The binder covered a mostly helical surface of a bacterial Roadblock/LC7/MglB family protein, a predicted regulator of Ras-like GTPase activity. Helices near the two ends of the target's chain formed most of this site, mixing nonpolar side chains with many charged ones, and a few loop residues completed it.

Target sequence: MPFKSLLKRLLEDIPGALGAIIVDWEGESVDHVTRVDDYDIKVLGAHGGIILSQLKDTLSRIDSGELEQVVIRAGEKKILISPLTEEYLLILELGQAAIAARAAYKMHLCVDALRDEFVFD

The binder was a nanobody (VHH) of 119 residues, starting from this sequence: EVQLVESGGGVVQPGGSLRLSCAASGFTVEPHNMYWYRQAAGIERELIASIILADRTKYVDSVKGRFTISRDNSENTMYLQMNSLRAEDTGLYYCAARVPVGYGSVIYWGQGTLVTVSS

Folding the sequences together gives this model.
Amino acid sequence: MPFKSLLKRLLEDIPGALGAIIVDWEGESVDHVTRVDDYDIKVLGAHGGIILSQLKDTLSRIDSGELEQVVIRAGEKKILISPLTEEYLLILELGQAAIAARAAYKMHLCVDALRDEFVFD
Amino acid sequence: EVQLVESGGGVVQPGGSLRLSCAASGFTVEPHNMYWYRQAAGIERELIASIILADRTKYVDSVKGRFTISRDNSENTMYLQMNSLRAEDTGLYYCAARVPVGYGSVIYWGQGTLVTVSS
């Protein structure tokens, strides 16, 4: 898949990033890159769609705006999940050393680039 | 304040070349998504080339192989090298940039530079 260079650049730009994965909303992997074993990022990918779908459903019941980003802090890990399109999402796994605000900005640049890839043929 | 300023337009014969520049301020050209659009008289503005993160580029079929988008971080400038120009390339050329603002992005536009291809 042609997305690995964008994912590699995302990890390169974020000290402490552990991995990134693009999946569809059913959990099927499009592409991924990791600095460590890929088990964790694949597990996150498999479940990310269910997590975002339930959040989107909840937000729609309270008449909220669009879901833009989910941040999960669990022990020493931070997990950022962003919708890419109606069918795809991006998950970024961060280790303890990563600075979340910097990572969120770099992820936003990557999301913008990936969205262009899905729209521009 | 974000600003984009195009330059390098002019009159050129069919088969000729021009290089357009888009000088940016208020953000860095790399690694942001940046674009060239063109607008012929009476037609909607069309996207013709893009450069994104990792300097990946895309072109519409009508300019592929003839136009090259690039950028130079030291000059904070994006370029469009236009070769083998045709009469249908005549129009007003705009640069644009997508810059993150908060949790969204804003598209900023230049004022345009005119390219005329005629004998």

All structures here were computational predictions, and the outcomes came from evaluating their interfaces, not from experiments. Residues are numbered sequentially along each chain, without an antibody numbering scheme.

In the starting model, the binder's CDR1 reached target Arg9, Tyr105, Leu109, Asp112 and Asp116. CDR2 spanned both helices, from target Pro2 and Leu6 to Glu117 and Phe120, while CDR3 lay against target Tyr105, His108, Leu109 and Asp112. This design was the first running best, and each trial was built on the running best and compared with it.

## Trial 1: R56I

The CDR2 swap R56I left the ranking about the same. Arg56 had formed a salt bridge with target Glu117, hydrogen-bonded to Ser5 and the Pro2 backbone, and rested against Leu6. Isoleucine made only nonpolar contact, with Pro2 and Leu6, which may have offset the lost polar bonds. The swap was not kept.

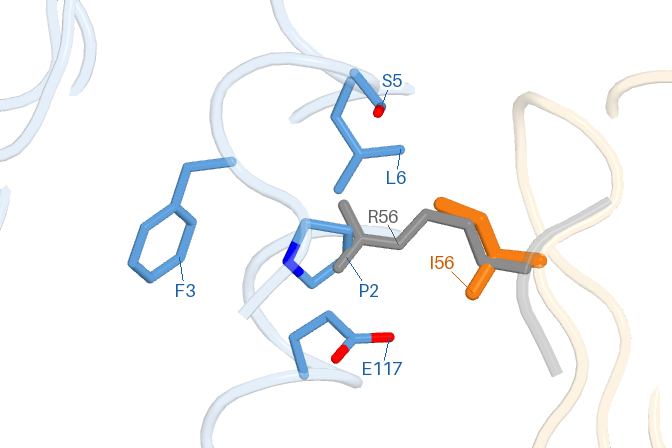
R56I beside target Pro2, Ser5, Leu6 and Glu117, with the old side chain in gray, the new one in orange and target residues in blue. The close-ups each come from a single predicted structure, whose polar contacts are dashed; the text counts only contacts that most of the models share.

## Trial 2: P100F

With P100F in CDR3, the design ranked far worse. Pro100 had nestled against target Tyr105, His108 and Leu109, and the variant could not be placed reliably on the target. Proline is compact and restrains the backbone, so phenylalanine may have spoiled either the local fit or the loop's shape.

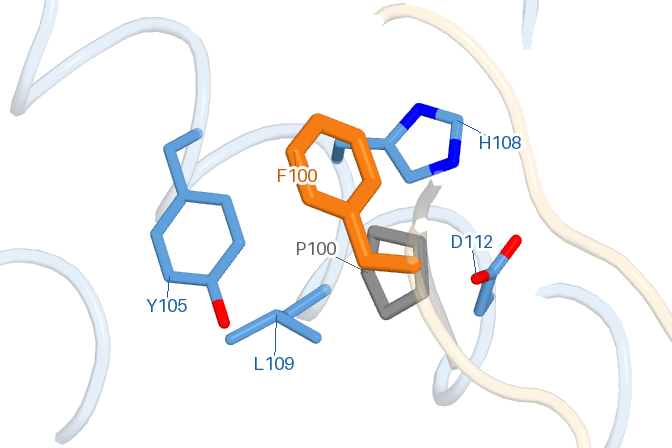
P100F with target Tyr105, His108, Leu109 and Asp112.

## Trial 3: A54G+P100T

A54G+P100T, in CDR2 and CDR3, made a far poorer predicted binder. Ala54 had only grazed target Leu6 and Arg9, while Pro100 had sat against target Tyr105, His108 and Leu109. No dependable model of the complex emerged. Both swaps could have loosened their loops, and their effects could not be separated.

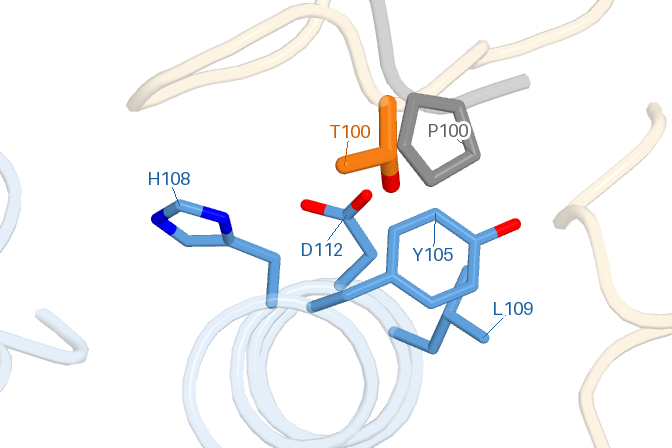
The P100T swap near target Tyr105, His108 and Leu109.

## Trial 4: N33K

N33K, in CDR1, was predicted to bind more weakly. Asn33 had lain against target Asp112 and hydrogen-bonded to its backbone and to Asp116. A positive charge might seem suited to these aspartates, but the variant's placement was uncertain. Lysine was perhaps too long for the space the short amide had occupied.

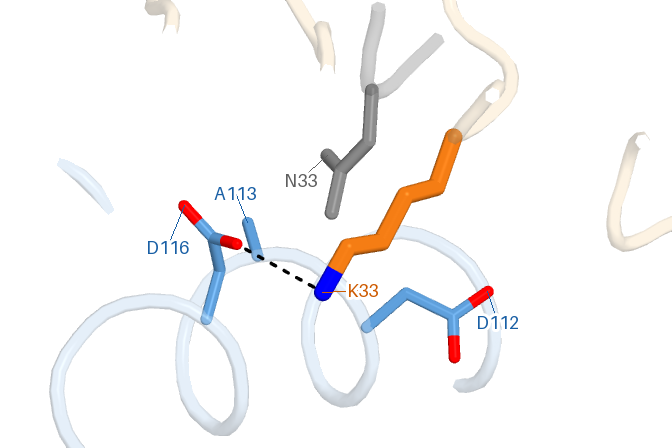
N33K alongside target Asp112, Ala113 and Asp116.

## Trial 5: N33R

At the same position, N33R underperformed severely in silico. The model again gave no trustworthy arrangement to compare with asparagine's bonds to target Asp112 and Asp116. Together with the lysine result, this suggested that size and hydrogen-bond geometry mattered more here than opposite charge. The starting design remained the running best.

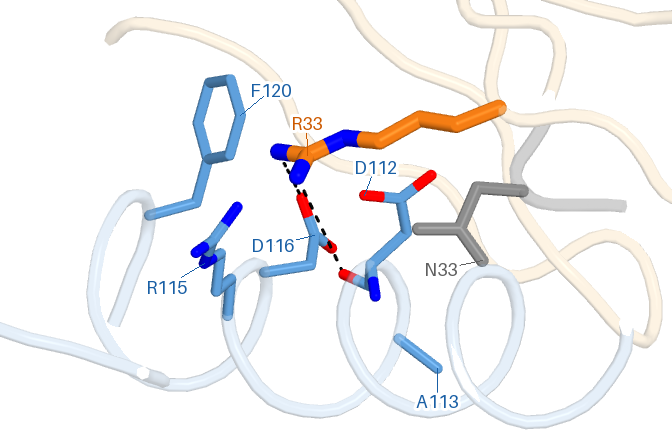
N33R among target Asp112, Arg115 and Asp116.

## Trial 6: E30D

The CDR1 swap E30D ranked better and was carried into the running best. Glutamate and aspartate each formed a salt bridge with target Arg9, so the contacts alone did not explain the gain. Aspartate is one methylene shorter and may have held the same charge pair with less flexibility to give up.

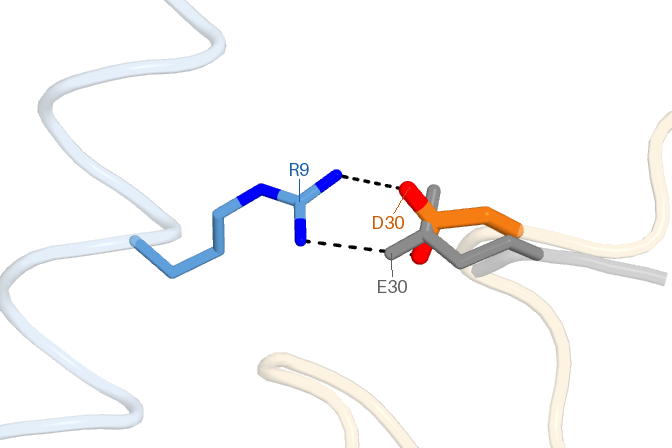
E30D next to target Arg9.

## Trial 7: R56I

Made on the design carrying Asp30, R56I ranked worse. Isoleucine again lay against target Pro2 and Leu6, giving up arginine's bonds to Ser5, Glu117 and the Pro2 backbone, while binder Asn33 gained contact with target Ala113. The exchange at position 56 matched that in trial 1, and the contacts did not reveal why it cost more here.

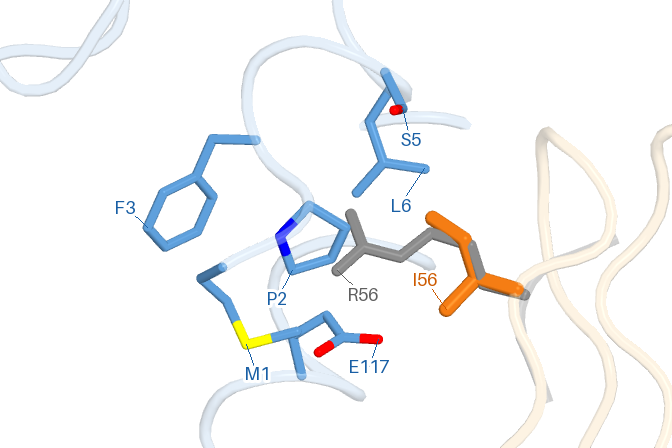
R56I with target Pro2, Ser5, Leu6 and Glu117 around it.

## Trial 8: R56K+G102L

R56K+G102L, spanning CDR2 and CDR3, was expected to hurt badly. Lys56 kept the positive charge and the contact with target Leu6, but reproduced neither arginine's hydrogen bonds nor its salt bridge to target Glu117. Gly102 had brushed target His108, whereas Leu102 found no consistent partner, and binder Tyr103 lost its contact with target Glu68. Either swap could have driven the decline.

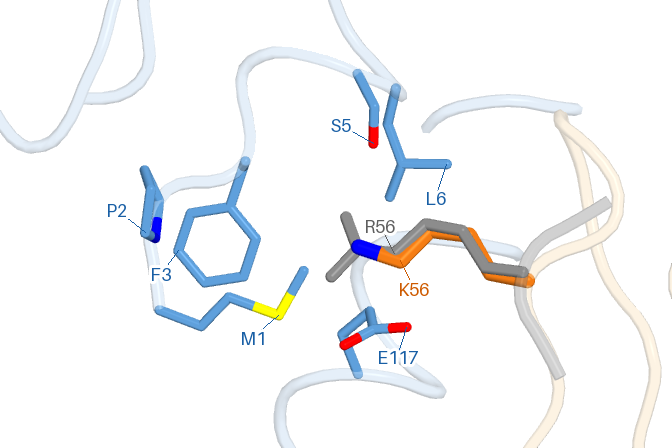
The R56K swap near target Pro2, Ser5, Leu6 and Glu117.

## Trial 9: K58R

Predicted binding was essentially unchanged by K58R in CDR2. Arginine preserved the salt bridge to target Glu117 and the contact with Phe120, but lacked lysine's bridge to Asp121 and its hydrogen bond to the Glu117 backbone. Either long, positive side chain seemed adequate for this acidic end of the site. Lys58 stayed.

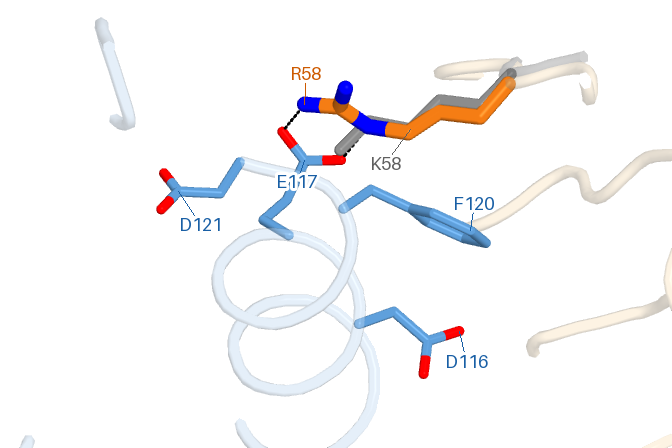
K58R beside target Glu117, Phe120 and Asp121.

## Trial 10: I52L

I52L, in CDR2, outperformed the running best in silico and replaced it. Both isomers touched target Ala113, Asp116 and Glu117, and the differences appeared nearby. Binder Asn33 left target Asp112 and Asp116 to hydrogen-bond with the Leu109 backbone and lean on Ala113, while binder Ala54 settled against target Arg9. Moving the side chain's branch point away from the backbone may have let these neighbours seat differently.

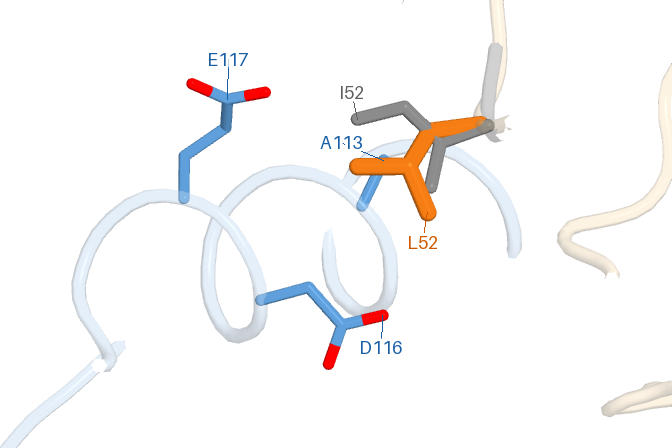
I52L with target Ala113, Asp116 and Glu117.

## Trial 11: Y103E+S105G

The CDR3 pair Y103E+S105G was predicted to bind much more weakly. Tyr103 had only skimmed target Glu68 and His108, and glutamate put a negative charge close to the negative Glu68. Gly105 lost serine's hydrogen bond to target Asp112 and made only faint contact with His108. Repulsion and the missing hydroxyl were both plausible causes, but neither was tested alone.

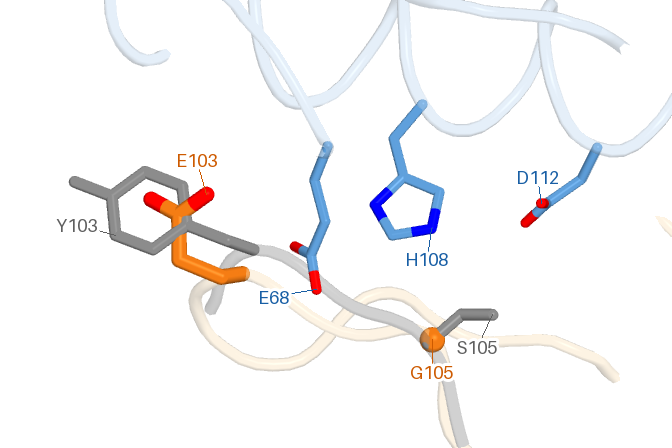
Y103E+S105G near target Glu68, His108 and Asp112.

## Trial 12: L53Y+R56I

L53Y+R56I, both in CDR2, gave a better predicted binder, which became the running best. Leu53 had touched target Leu6, Arg9 and Cys110. Tyrosine kept these, extended to Leu10, Asp13 and Leu109, and hydrogen-bonded to Asp13 and the Arg9 backbone. Ile56 lay against target Pro2 and Leu6 without arginine's polar bonds, and binder Leu52 lost contact with target Glu117. Broader coverage of both helices was a plausible explanation, since R56I had not helped earlier designs, but the gain could be assigned only to the pair.

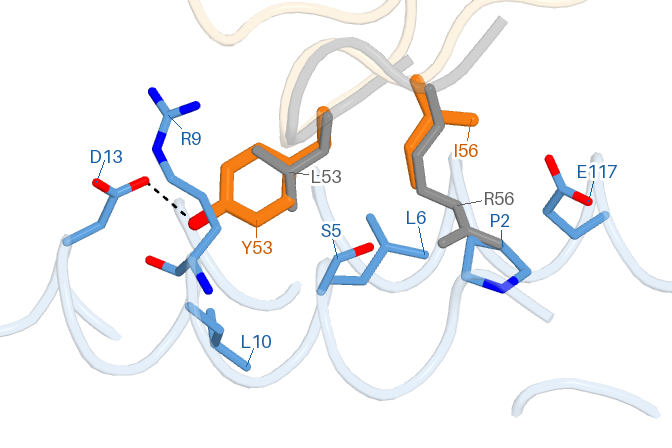
L53Y+R56I among target Pro2, Leu6, Arg9, Leu10, Asp13 and Glu117.

## Trial 13: Y53I

Y53I ranked worse than the running best. Isoleucine still reached target Arg9, Leu109 and Cys110, but lost Leu6, Leu10, Asp13 and tyrosine's hydrogen bonds. Binder Ala54 also parted from target Leu6, although binder Val60 gained contact with target Phe120. A smaller, branched side chain apparently could not span the helices as the ring had.

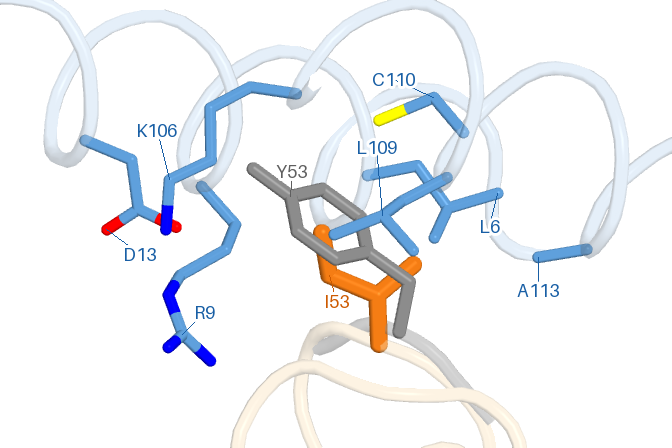
Y53I with target Leu6, Arg9, Asp13, Leu109 and Cys110.

## Trial 14: Y53P+A54K

The adjacent CDR2 swaps Y53P+A54K underperformed by a wide margin in silico. They replaced the ring that bridged the helices and the alanine lying against target Leu6 and Arg9, and the resulting complex was too uncertain for its contacts to be read. Proline may have bent the loop, and lysine may have been repelled by Arg9.

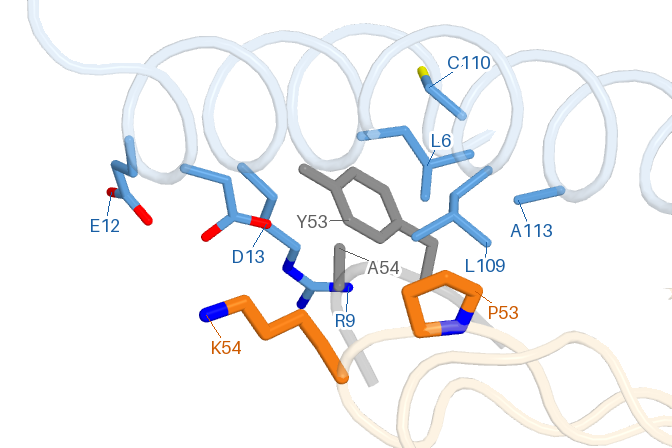
Y53P+A54K beside target Leu6, Arg9, Glu12 and Asp13.

## Trial 15: L52V+Y53D

Much weaker binding was predicted for L52V+Y53D, also in CDR2. Valine shortened the side chain that had met target Ala113, while aspartate put a small, charged group where the ring had met target Leu6, Leu10 and Leu109. Burying a charge among leucines is usually costly, but with paired swaps and no reliable binding geometry, that explanation remained a guess.

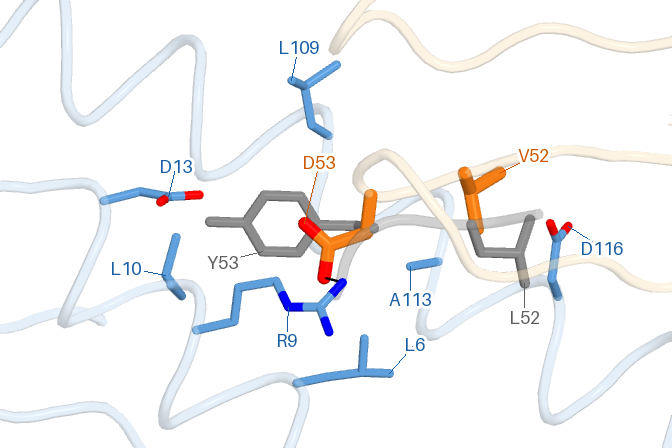
L52V+Y53D near target Leu6, Leu10, Asp13, Leu109 and Ala113.

## Trial 16: A54M

A54M, in CDR2, was a poorer predicted binder. Ala54 had touched target Leu6 and Arg9, whereas methionine engaged only Arg9, adding a backbone hydrogen bond. Binder Asp30 lost its salt bridge to target Arg9, and binder Tyr53 lost both its Leu6 contact and its bond to the Arg9 backbone. The longer side chain probably crowded a residue on which its neighbours relied.

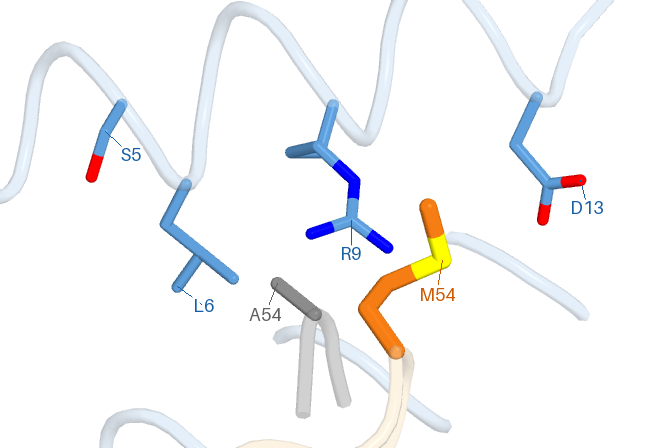
A54M with target Ser5, Leu6, Arg9 and Asp13.

## Trial 17: Y53F

Y53F ranked about level with the running best, and Tyr53 stayed. Without the hydroxyl, phenylalanine lost target Asp13 and made no hydrogen bond to the Arg9 backbone, yet it still covered Leu6, Arg9, Leu10, Leu109 and Cys110. Set beside Y53I, this suggested that the aromatic ring supplied most of the position's value.

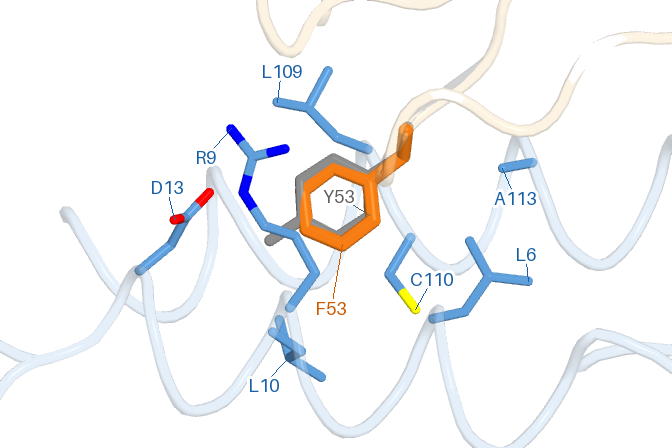
Y53F among target Leu6, Arg9, Leu10, Asp13 and Leu109.

## Trial 18: H32L+L52I

H32L+L52I, in CDR1 and CDR2, ranked far worse. Leu32 kept target Leu109 but lost histidine's hydrogen bond and contact with Tyr105. Ile52 touched target Glu117 as well as Ala113. Binder Asn33 switched from the target's Leu109 backbone to Asp116, and binder Ser105 lost its bonds to target His108 and Asp112. Because L52I reversed an earlier favorable swap, the decline could not be attributed to H32L alone.

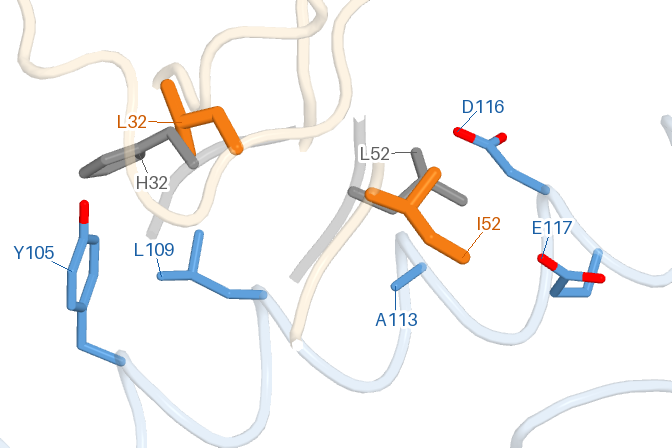
H32L+L52I alongside target Tyr105, Leu109, Ala113 and Glu117.

## Trial 19: Y103F

The CDR3 swap Y103F was expected neither to help nor to hurt, and it was not kept. Tyrosine had made only glancing contact with target Glu68 and His108, while phenylalanine rested against Glu68. The hydroxyl seemed to contribute little at this edge of the interface.

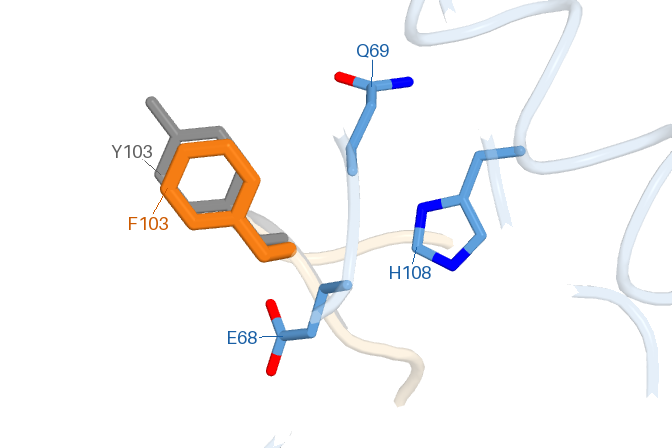
Y103F near target Glu68, Gln69 and His108.

## The resulting design

The overall best was the design from trial 12, which carried E30D+I52L+L53Y+R56I and ranked far better than the start.

Its sequence: EVQLVESGGGVVQPGGSLRLSCAASGFTVDPHNMYWYRQAAGIERELIASILYADITKYVDSVKGRFTISRDNSENTMYLQMNSLRAEDTGLYYCAARVPVGYGSVIYWGQGTLVTVSS

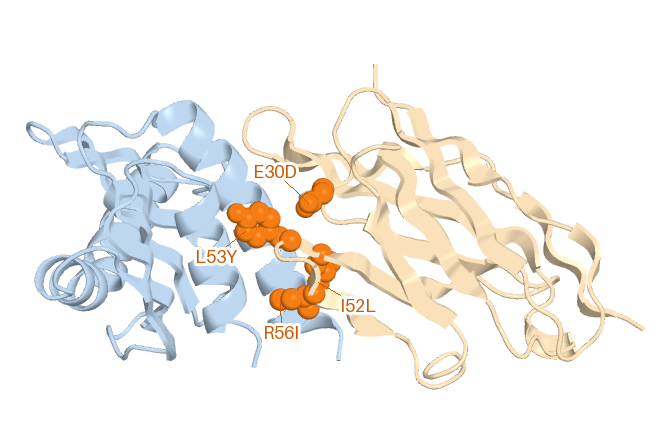
The whole final complex, with the target in pale blue, the binder in pale orange and the side chains that differ from the start as orange spheres.

## What the predictions favored

In CDR2, the predictions favored an aromatic ring at binder position 53, spanning target Leu6, Arg9 and Leu10 on one helix and Leu109 and Cys110 on the other. Tyrosine and phenylalanine served about equally. Beside the ring, leucine was preferred to isoleucine at 52, over target Ala113, and a small alanine suited 54. Either lysine or arginine at 58 paired with target Glu117 and touched Phe120. Isoleucine at 56 was carried forward only with Tyr53 and showed no benefit alone.

In CDR1, aspartate was preferred to glutamate at 30, opposite target Arg9, and a compact asparagine suited 33. In CDR3, proline was favored at 100, against target Tyr105, His108 and Leu109. The best model also retained hydrogen bonds from binder His32 to target Tyr105 and from binder Ser105 to target His108 and Asp112, though neither binder residue was swapped alone.

The predictions argued against long, positive side chains at binder position 33 despite the nearby aspartates, against added bulk at 54 or 100, and against giving up the ring at 53. More tentatively, because the evidence came from paired swaps, they disfavored a negative charge at 53, among the target's leucines, or at 103, beside target Glu68.